Recognition of an AF-9 homolog by a helical minibinder

The surface covered by the binder ran along the C-terminal helix of the AF-9 homolog from Nosematidae and onto the neighbouring strands and loops. It offered aliphatic and aromatic side chains, interspersed with acidic groups and ending in a basic patch. The binder, 63 residues long, laid two helices across it.

Target sequence: MCLQEYSTVPIIIGSEAVFVPENERAFPELTHEWKCYVKATPGVLKTVQFRLHESFKNPYINVLQEPFQISEKGWGEFTIQIKIILFNNEKINTNHYLKLHGSTYPLVSERVDTIAYKGEAVPIDPGYMFEYVDDDEEYKRIDEGINYMLELLEDRKNK

Starting binder: SVMATIRLLEKQAREIRAGLQRDFGAARRAGDKLQTKKVLIETRQLVNDKTAEIIRFLKENPN

The predicted pose of the binder on its target:
């Protein structure tokens, strides 16, 4: 019998930002609302600690249960430091660059990362980790975004 | 030059499409559902980033 010392599990680390129209802002400088999150199959994450830019009143935020996310308002882009405590108390240090400025909103910036831990494999729950969307429909949406880029450039060439 | 940059951006957009076609197709053929989702998420990010770059460039270089 082969003894397996390590297993892997995928996680999603990301952020979503929305632009706040000027007439809806509590303060003029709060141009965006955003959330930052870590997603995994239920039972994998025990705690997620987010460390924000020092300019925040309370830059250290511990999230002790799902959803492992934080929400804030702001205008500045910075790197969020993230400490993940797994179900077995293993600790992982990582980070996420908060993107706020873009051409389309909500602005989603996320990645899939693979985490190694000691123990047996955990079944993956794709429905919890990923947006519920048909893969072929998402492919089409991405491809239409590529078409849009090419159309913008072609229009500029013809002026 | 502006035209040279436009052609570079077009090339980059087509490279993103080629990568999507290749990697999504390969993941689907392998039956690798996690890899399939990873390709879609990462490609969406590339498209969002390049689109923002293109729009900024066009605003900075009006005709």
């Amino acid at each position: 019998m082969c003894l397996q010392e390590y297993s892997t599990v995928p996680i999603i680390i990301g952020s979503e930002a929305v632009f706040v129209p000027e007439n809806e802002r509590a303060f003029p400088e709060l141009t965006h609302e955003w959330k930052c999150y870590v997603k995994a199959t239920p039972g994998v994450l025990k705690t997620v600690q987010f460390r924000l830019h020092e300019s925040f009143k309370n830059p250290y935020i511990n999230v002790l249960q799902e959803p492992f996310q934080i929400s804030e308002k702001g205008w500045g882009e910075f790197t969020i430091q993230i400490k993940i405590i797994l179900f077995n108390n293993e600790k992982i240090n990582t980070n996420h660059y908060l993107k706020l400025h873009g051409s389309t909103y909500p602005l989603v910036s996320e990645r899939v990362d693979t985490i190694a831990y000691k123990g047996e494999a955990v079944p993956i729950d794709p429905g919890y980790m990923f947006e519920y969307v048909d893969d072929d429909e998402e492919y089409k949406r991405i491809d239409e975004g590529i078409n849009y880029m090419l159309e913008l450039l072609e229009d500029r060439k013809n002026k | 030059s502006v035209m040279a940059t436009i052609r570079l951006l077009e090339k980059q957009a087509r490279e993103i499409r080629a990568g999507l076609q290749r990697d999504f197709g390969a993941a689907r053929r392998a039956g690798d559902k996690l890899q399939t989702k990873k390709v879609l998420i990462e490609t969406r990010q590339l498209v969002n980033d390049k689109t923002a770059e293109i729009i900024r460039f066009l605003k900075e270089n009006p005709n």

None of these binders was made or assayed, and all structures and binding effects are predictions. Each mutant was built on the incumbent, the best design up to that point, and compared with it. Substitutions always refer to the binder. Residues numbered above 63 belong to the target, and lower numbers to the binder unless stated otherwise.

1. Mutant I6E/T36I, modelled against the target, showed essentially no change in affinity. In the first helix, Ile6 had touched Leu153, Arg156 and Lys157; Glu6 gave up Leu153 and formed a salt bridge with Arg156. In the second helix, Ile36 lay against Asp135 as threonine had. The new ion pair may merely have offset lost nonpolar contact, and the starting design remained the incumbent.

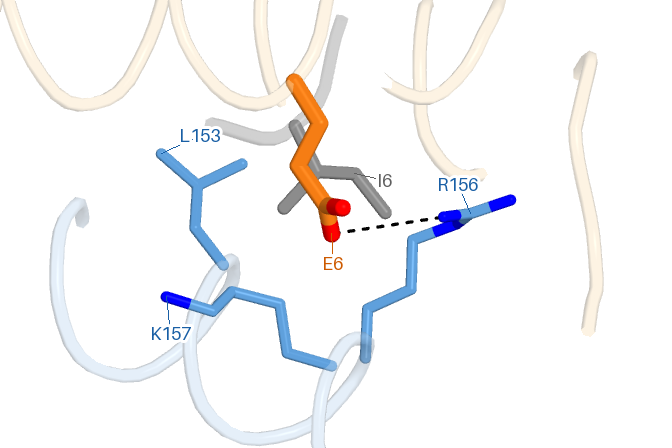
Substitution I6E beside target Leu153, Arg156 and Lys157, with the old side chain gray, the new one orange and target residues blue. These views use one predicted model apiece and draw its polar contacts as dashes; the text goes by what most predictions agree on, which may be fewer bonds.

2. Judged against the incumbent, A13V conferred no appreciable change in predicted binding. Ala13, in the first helix, had met only Leu150, whereas the larger valine also reached Met149. Nearby, Glu10 lost Leu150 and Ile16 lost Ile146, so packing appeared to be redistributed with no net gain. Alanine was retained.

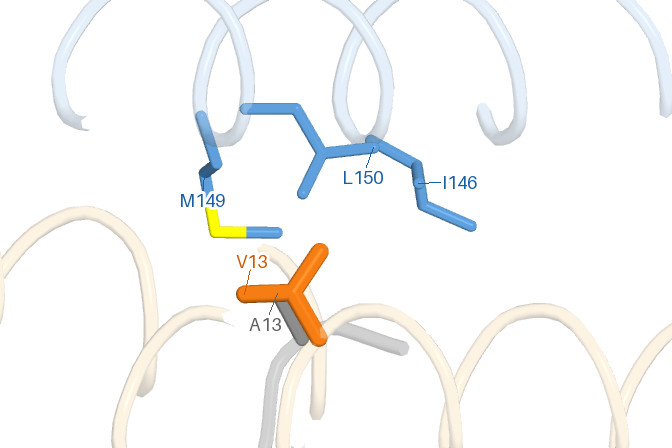
Substitution A13V with target Ile146, Met149 and Leu150.

3. The computed interaction between the target and mutant R14M/N61R was largely unaffected. Met14 rested on Leu150 as arginine had, suggesting that this contact needed only a hydrocarbon stretch. In the C-terminal loop, residue 61 hydrogen-bonded to Arg156 through its backbone, which either side chain allowed. Neither substitution was kept.

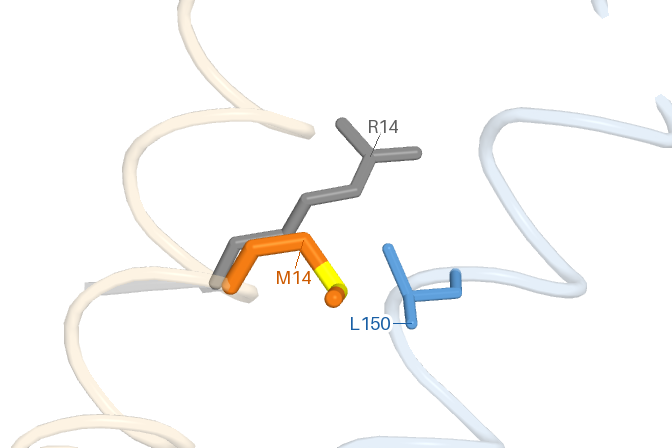
Substitution R14M with target Leu150.

4. Mutant I55L was predicted to associate with the target about as readily as the incumbent. Both isomers, late in the second helix, touched Ser103 and Leu152. Moving a methyl branch brought no new partner, and isoleucine stayed.

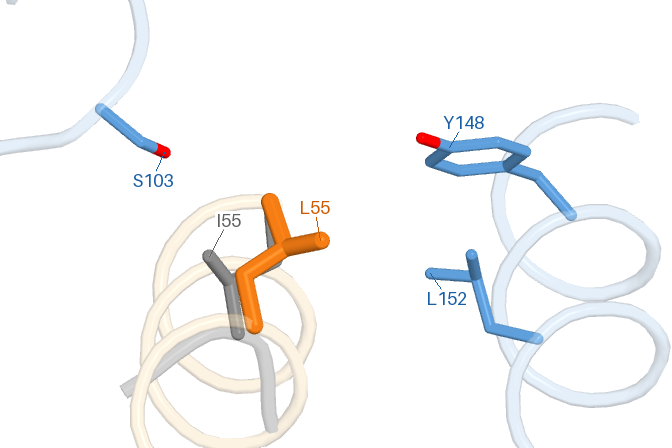
Substitution I55L with target Ser103, Tyr148 and Leu152.

5. Introducing V47L left the modelled affinity about where it was. Val47, midway along the second helix, faced Gly145, Ile146 and Met149, and leucine extended this set to Ile142. However, Arg44 lost its salt bridge to Glu110 and Thr51 its contact with Tyr148, which perhaps cancelled the addition. The incumbent stood.

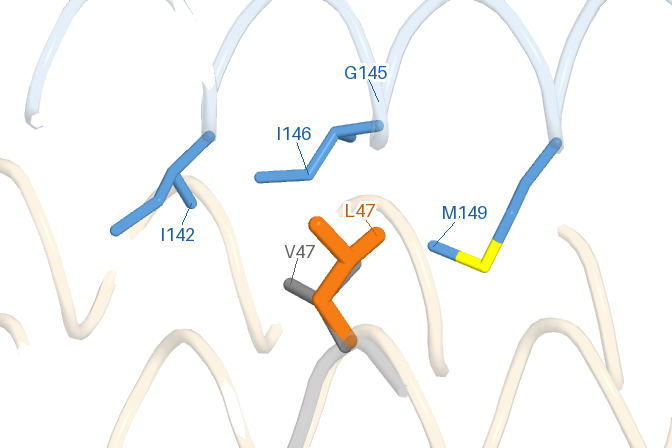
Substitution V47L with target Ile142, Gly145, Ile146 and Met149.

6. Mutant L9W/K37L, modelled against the target, showed little change in affinity. Trp9, despite its bulk, found only the existing partner, Leu153. Lys37, early in the second helix, had touched Phe130, hydrogen-bonded to the Val133 backbone and paired with Asp135. Leucine exchanged the polar bonds for contact with target Pro10 and Tyr132 while keeping Phe130. The trade appeared even and was not adopted.

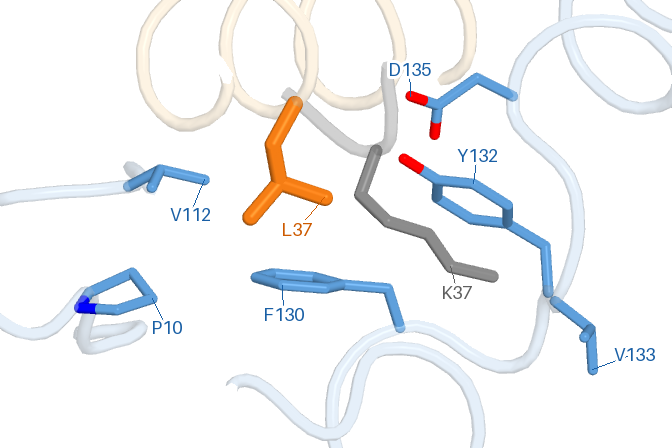
Substitution K37L with target Pro10, Val112, Phe130, Tyr132, Val133 and Asp135.

7. Relative to the incumbent, T36K/P62Y conferred no real change in predicted binding. Lys36 turned a simple contact with Asp135 into a salt bridge. Tyr62 settled against Arg156, which proline had only grazed, but Ile6, Asn61 and Asn63 lost their contacts with that arginine. The gains may have been spent replacing these, and both substitutions were dropped.

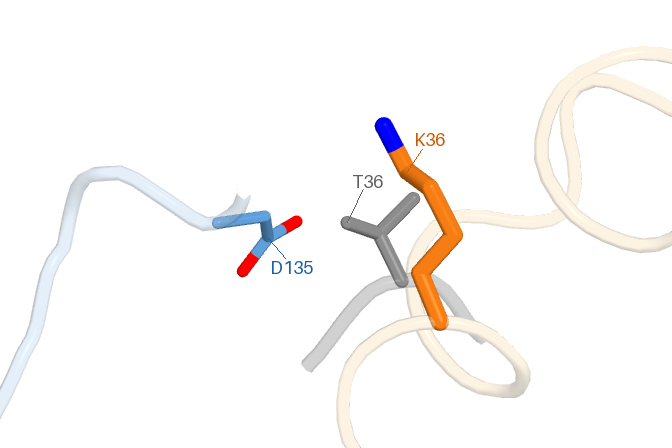
Substitution T36K with target Asp135.

8. The predicted interaction between the target and mutant L20F/I55E benefited. Phe20, in the first helix, kept leucine's partners, Tyr139 and Ile142, now with an aromatic face. Glu55 replaced isoleucine's contacts with Ser103 and Leu152 by hydrogen bonds to Ser103 and Tyr148. A carboxylate is a natural acceptor for such hydroxyl groups, although this mutant could not apportion the credit. It became the incumbent.

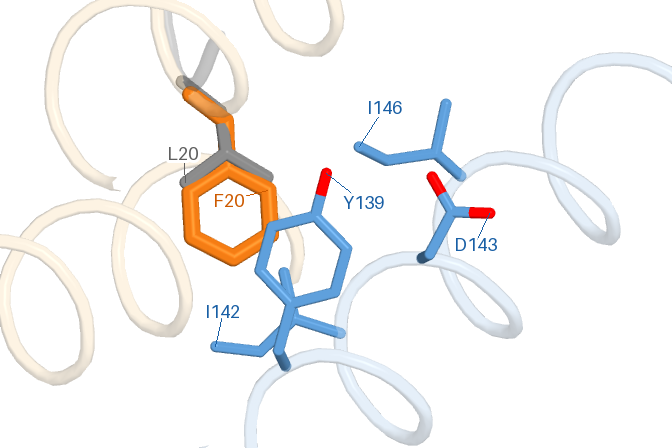
Substitution L20F with target Tyr139, Ile142, Asp143 and Ile146.

9. Mutant I6E/R28K was expected to associate about as readily as the incumbent. Lys28, late in the first helix, preserved arginine's salt bridge with Asp136. Glu6 again paired with Arg156, but it lost Leu153 and Lys157, and Leu9 and Glu10 also left Leu153. As in mutant 1, charge pairing seemed to be bought with packing, and neither substitution was kept.

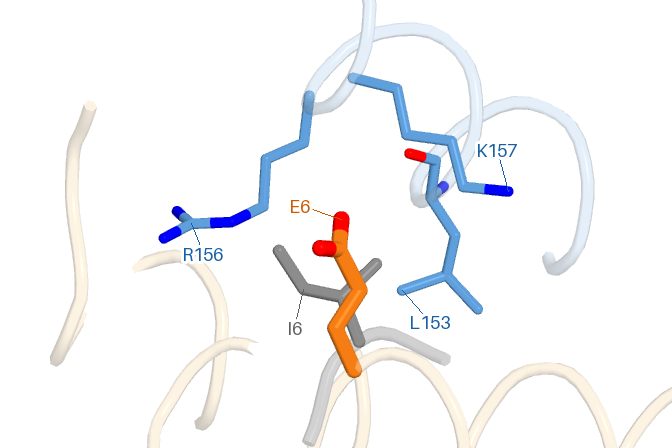
Substitution I6E with target Leu153, Arg156 and Lys157.

10. Introducing K37I/Q45H left the computed affinity essentially unchanged. Ile37 retained Phe130 but could not make lysine's bonds to Val133 and Asp135. His45 hydrogen-bonded to Glu110 on the target's strand, where glutamine had touched Ser109 and bonded to the Glu110 backbone. Leu40 and Ile41 gained Tyr132, possibly compensating for the losses. The incumbent was retained.

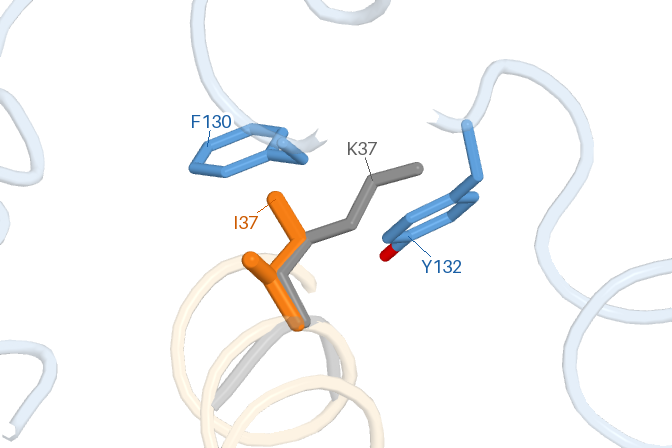
Substitution K37I with target Phe130 and Tyr132, the old binder superposed on the new pose.

11. Mutant R17Q/F24L/L34K, modelled against the target, showed no clear change in affinity. Gln17 kept Ile146 but lost arginine's bonds to Asp143 and Asn147. Leu24 kept Tyr139 but not Asp135, and Lys34 had no stable partner where leucine had met target Pro10 and Phe130. The contacts did not explain why so many losses were tolerated. None of these substitutions was carried forward.

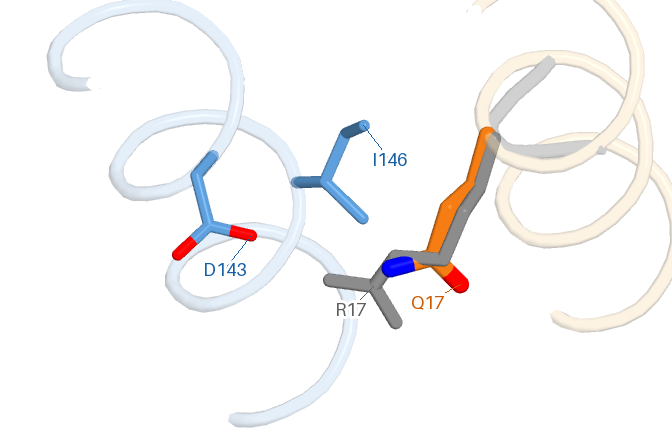
Substitution R17Q with target Asp143 and Ile146, the old binder superposed on the new pose.

12. Judged against the incumbent, R28M/V47L/N48L conferred improved predicted binding. Met28 gave up the Asp136 salt bridge and found no lasting contact. Leu47 gained Ile142 and lost Met149. Asn48 had hardly reached Val108, whereas Leu48 lay against Leu107 and Ser109, extending nonpolar contact onto the strand. Since V47L alone had been neutral in an earlier background, Leu48 was a plausible source of the gain, though it was not isolated. All three substitutions entered the incumbent.

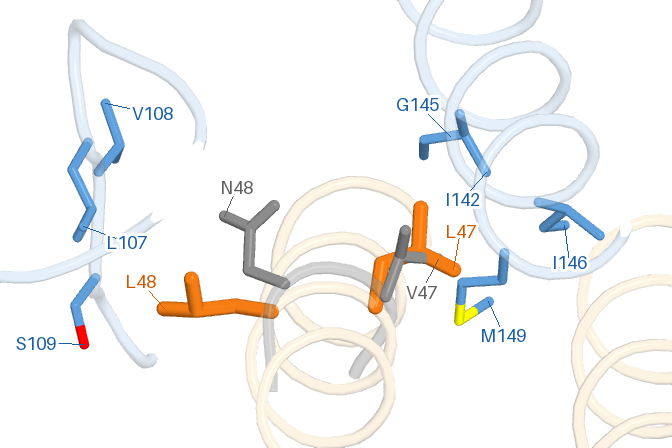
Substitutions V47L and N48L with target Leu107, Val108, Ser109, Ile142, Gly145, Ile146 and Met149.

13. The predicted interaction between the target and mutant R44H/E55R/N63K suffered severely. Arg44 had formed salt bridges with both Glu110 and Glu138, but the shorter, mostly neutral histidine scarcely reached the target. Arg55 kept a hydrogen bond to Tyr148 and lost the one to Ser103. Lys63 placed a positive charge beside Arg156, to which asparagine had hydrogen-bonded. Any of these changes could have contributed, and the mutant was discarded.

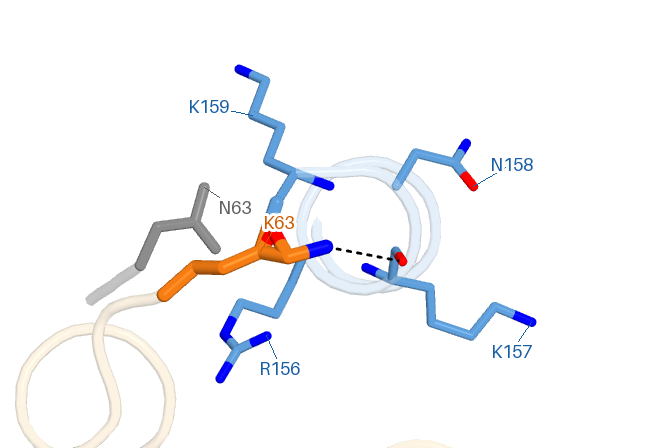
Substitution N63K with target Arg156, Lys157, Asn158 and Lys159.

14. Mutant I41A/Q45A/T51P was predicted to associate far less readily than the incumbent. Ile41 had nestled among target Ile12, Glu110, Arg111, Val112 and Phe130; in a shifted pose, alanine met only Ala116. Ala45 lost glutamine's hydrogen bonds to Ser109 and the Glu110 backbone. Pro51 kept Met149 but lost Tyr148 and, lacking an amide hydrogen, may have distorted the second helix. The three effects could not be separated, and the incumbent stood.

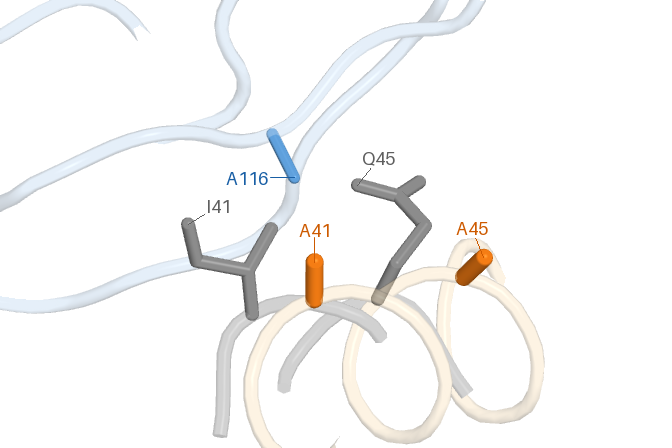
Substitutions I41A and Q45A with target Ala116, the old binder superposed on the new pose.

15. Introducing R17K/F20L left the expected affinity much the same. Lys17 reproduced arginine's contacts with Asp143, Ile146 and Asn147, apart from the hydrogen bond to the Asp143 backbone. Leu20 met Tyr139 and Ile142 as phenylalanine had. The tolerated reversion hinted that Glu55 had mattered more than Phe20 in mutant 8. Arg17 and Phe20 were retained.

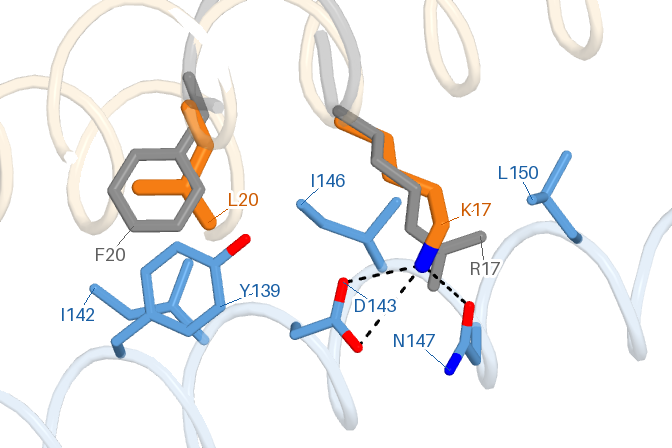
Substitutions R17K and F20L with target Tyr139, Ile142, Asp143, Ile146, Asn147 and Leu150.

16. Mutant L9F, modelled against the target, showed virtually no change in affinity. Like leucine and tryptophan before it, phenylalanine touched only Leu153, while Ile54 lost Leu152. Extra bulk at position 9 apparently had nothing further to reach, and leucine stayed.

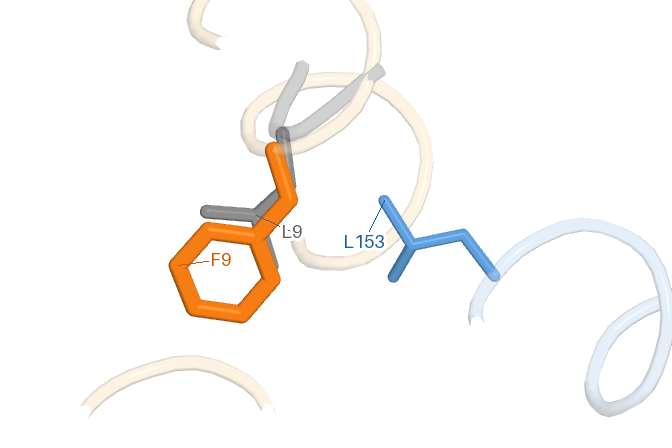
Substitution L9F with target Leu153.

17. Compared with the incumbent, K38Q/L47F conferred diminished predicted binding. Gln38 touched Val112 as lysine had. Phe47 kept Gly145 and Ile146 but exchanged Ile142 for Met149. A rigid ring may have fitted this stretch of the target's helix less well than valine or leucine, although a cost from K38Q could not be excluded. The mutant was set aside.

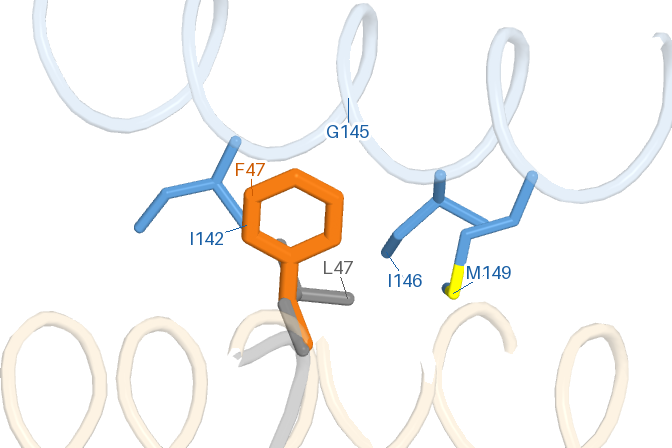
Substitution L47F with target Ile142, Gly145, Ile146 and Met149.

18. The computed interaction between the target and mutant K37E/K38E/L40M was little affected. Glu37 kept Phe130 but lost the bonds to Val133 and Asp135 and brought a like charge near the latter. Glu38 still touched Val112, and Met40 met Glu138 as leucine had. Tolerance of the charge reversal suggested that the lysine's salt bridge contributed little overall. The incumbent was unchanged.

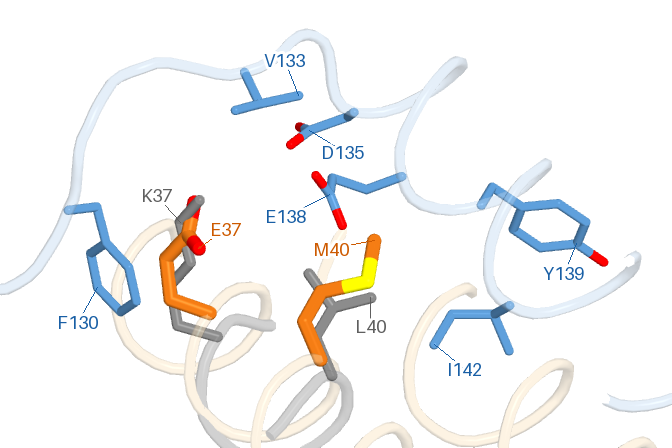
Substitutions K37E and L40M with target Phe130, Val133, Asp135, Glu138, Tyr139 and Ile142.

19. Mutant K37M was predicted to associate more readily than the incumbent. Methionine relinquished the bonds to Val133 and Asp135 and lay among Val112, Met129 and Phe130. Elsewhere, Met28 gained Asp135 and Thr36 gained Tyr132, while Arg44 lost its bridge to Glu110. Leucine, isoleucine and glutamate at position 37, each accompanied by other substitutions, had brought no gain and had reached neither Val112 nor Met129. A long, flexible, nonpolar chain therefore seemed to suit the site. K37M was adopted.

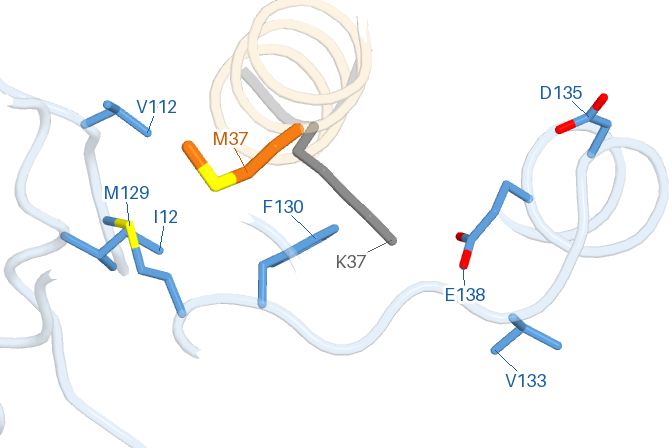
Substitution K37M with target Ile12, Val112, Met129, Phe130, Val133, Asp135 and Glu138.

Mutant 19 was the best design overall, carrying L20F/R28M/K37M/V47L/N48L/I55E. Its interface was modelled with confidence, and its predicted binding was far better than that of the starting design.

Final binder: SVMATIRLLEKQAREIRAGFQRDFGAAMRAGDKLQTMKVLIETRQLLLDKTAEIERFLKENPN

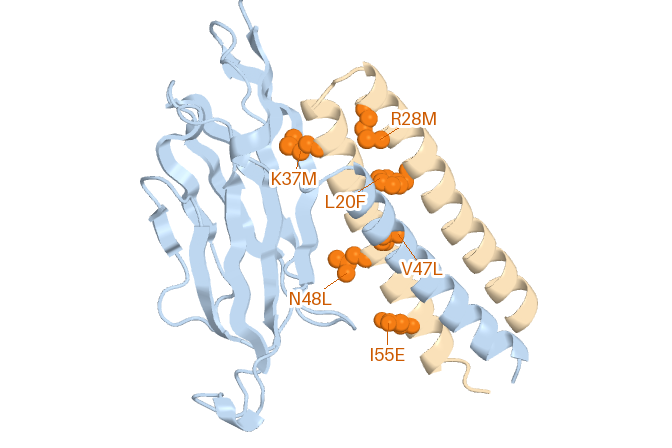
The whole final complex, with the target pale blue, the binder pale orange and side chains that differ from the start as orange spheres.

The predictions favored a binder whose second helix spanned the target's strand and C-terminal helix with well-fitted nonpolar side chains. These were methionine at 37 against Val112, Met129 and Phe130, isoleucine at 41 beside it, an aliphatic residue at 47 against Ile146, and leucine at 48 against Leu107. Only Met37 was shown to help on its own. The favored polar partners were Arg44 for Glu138, Gln45 or histidine for the strand at Glu110, and Glu55 for the hydroxyls of Ser103 and Tyr148. The first helix covered Tyr139, Ile142, Leu150 and Leu153 and was more permissive, accepting leucine or phenylalanine at 20 and several side chains at 9 and 17.

Added bulk at 9 or 13 and new salt bridges from 6 or 36 brought no predicted advantage. The changes to avoid, each seen only in combination, were shortening Ile41, Arg44 or Gln45, placing proline at 51 within the helix, putting an aromatic ring at 47, and introducing positive charge at 55 or beside Arg156 at 63.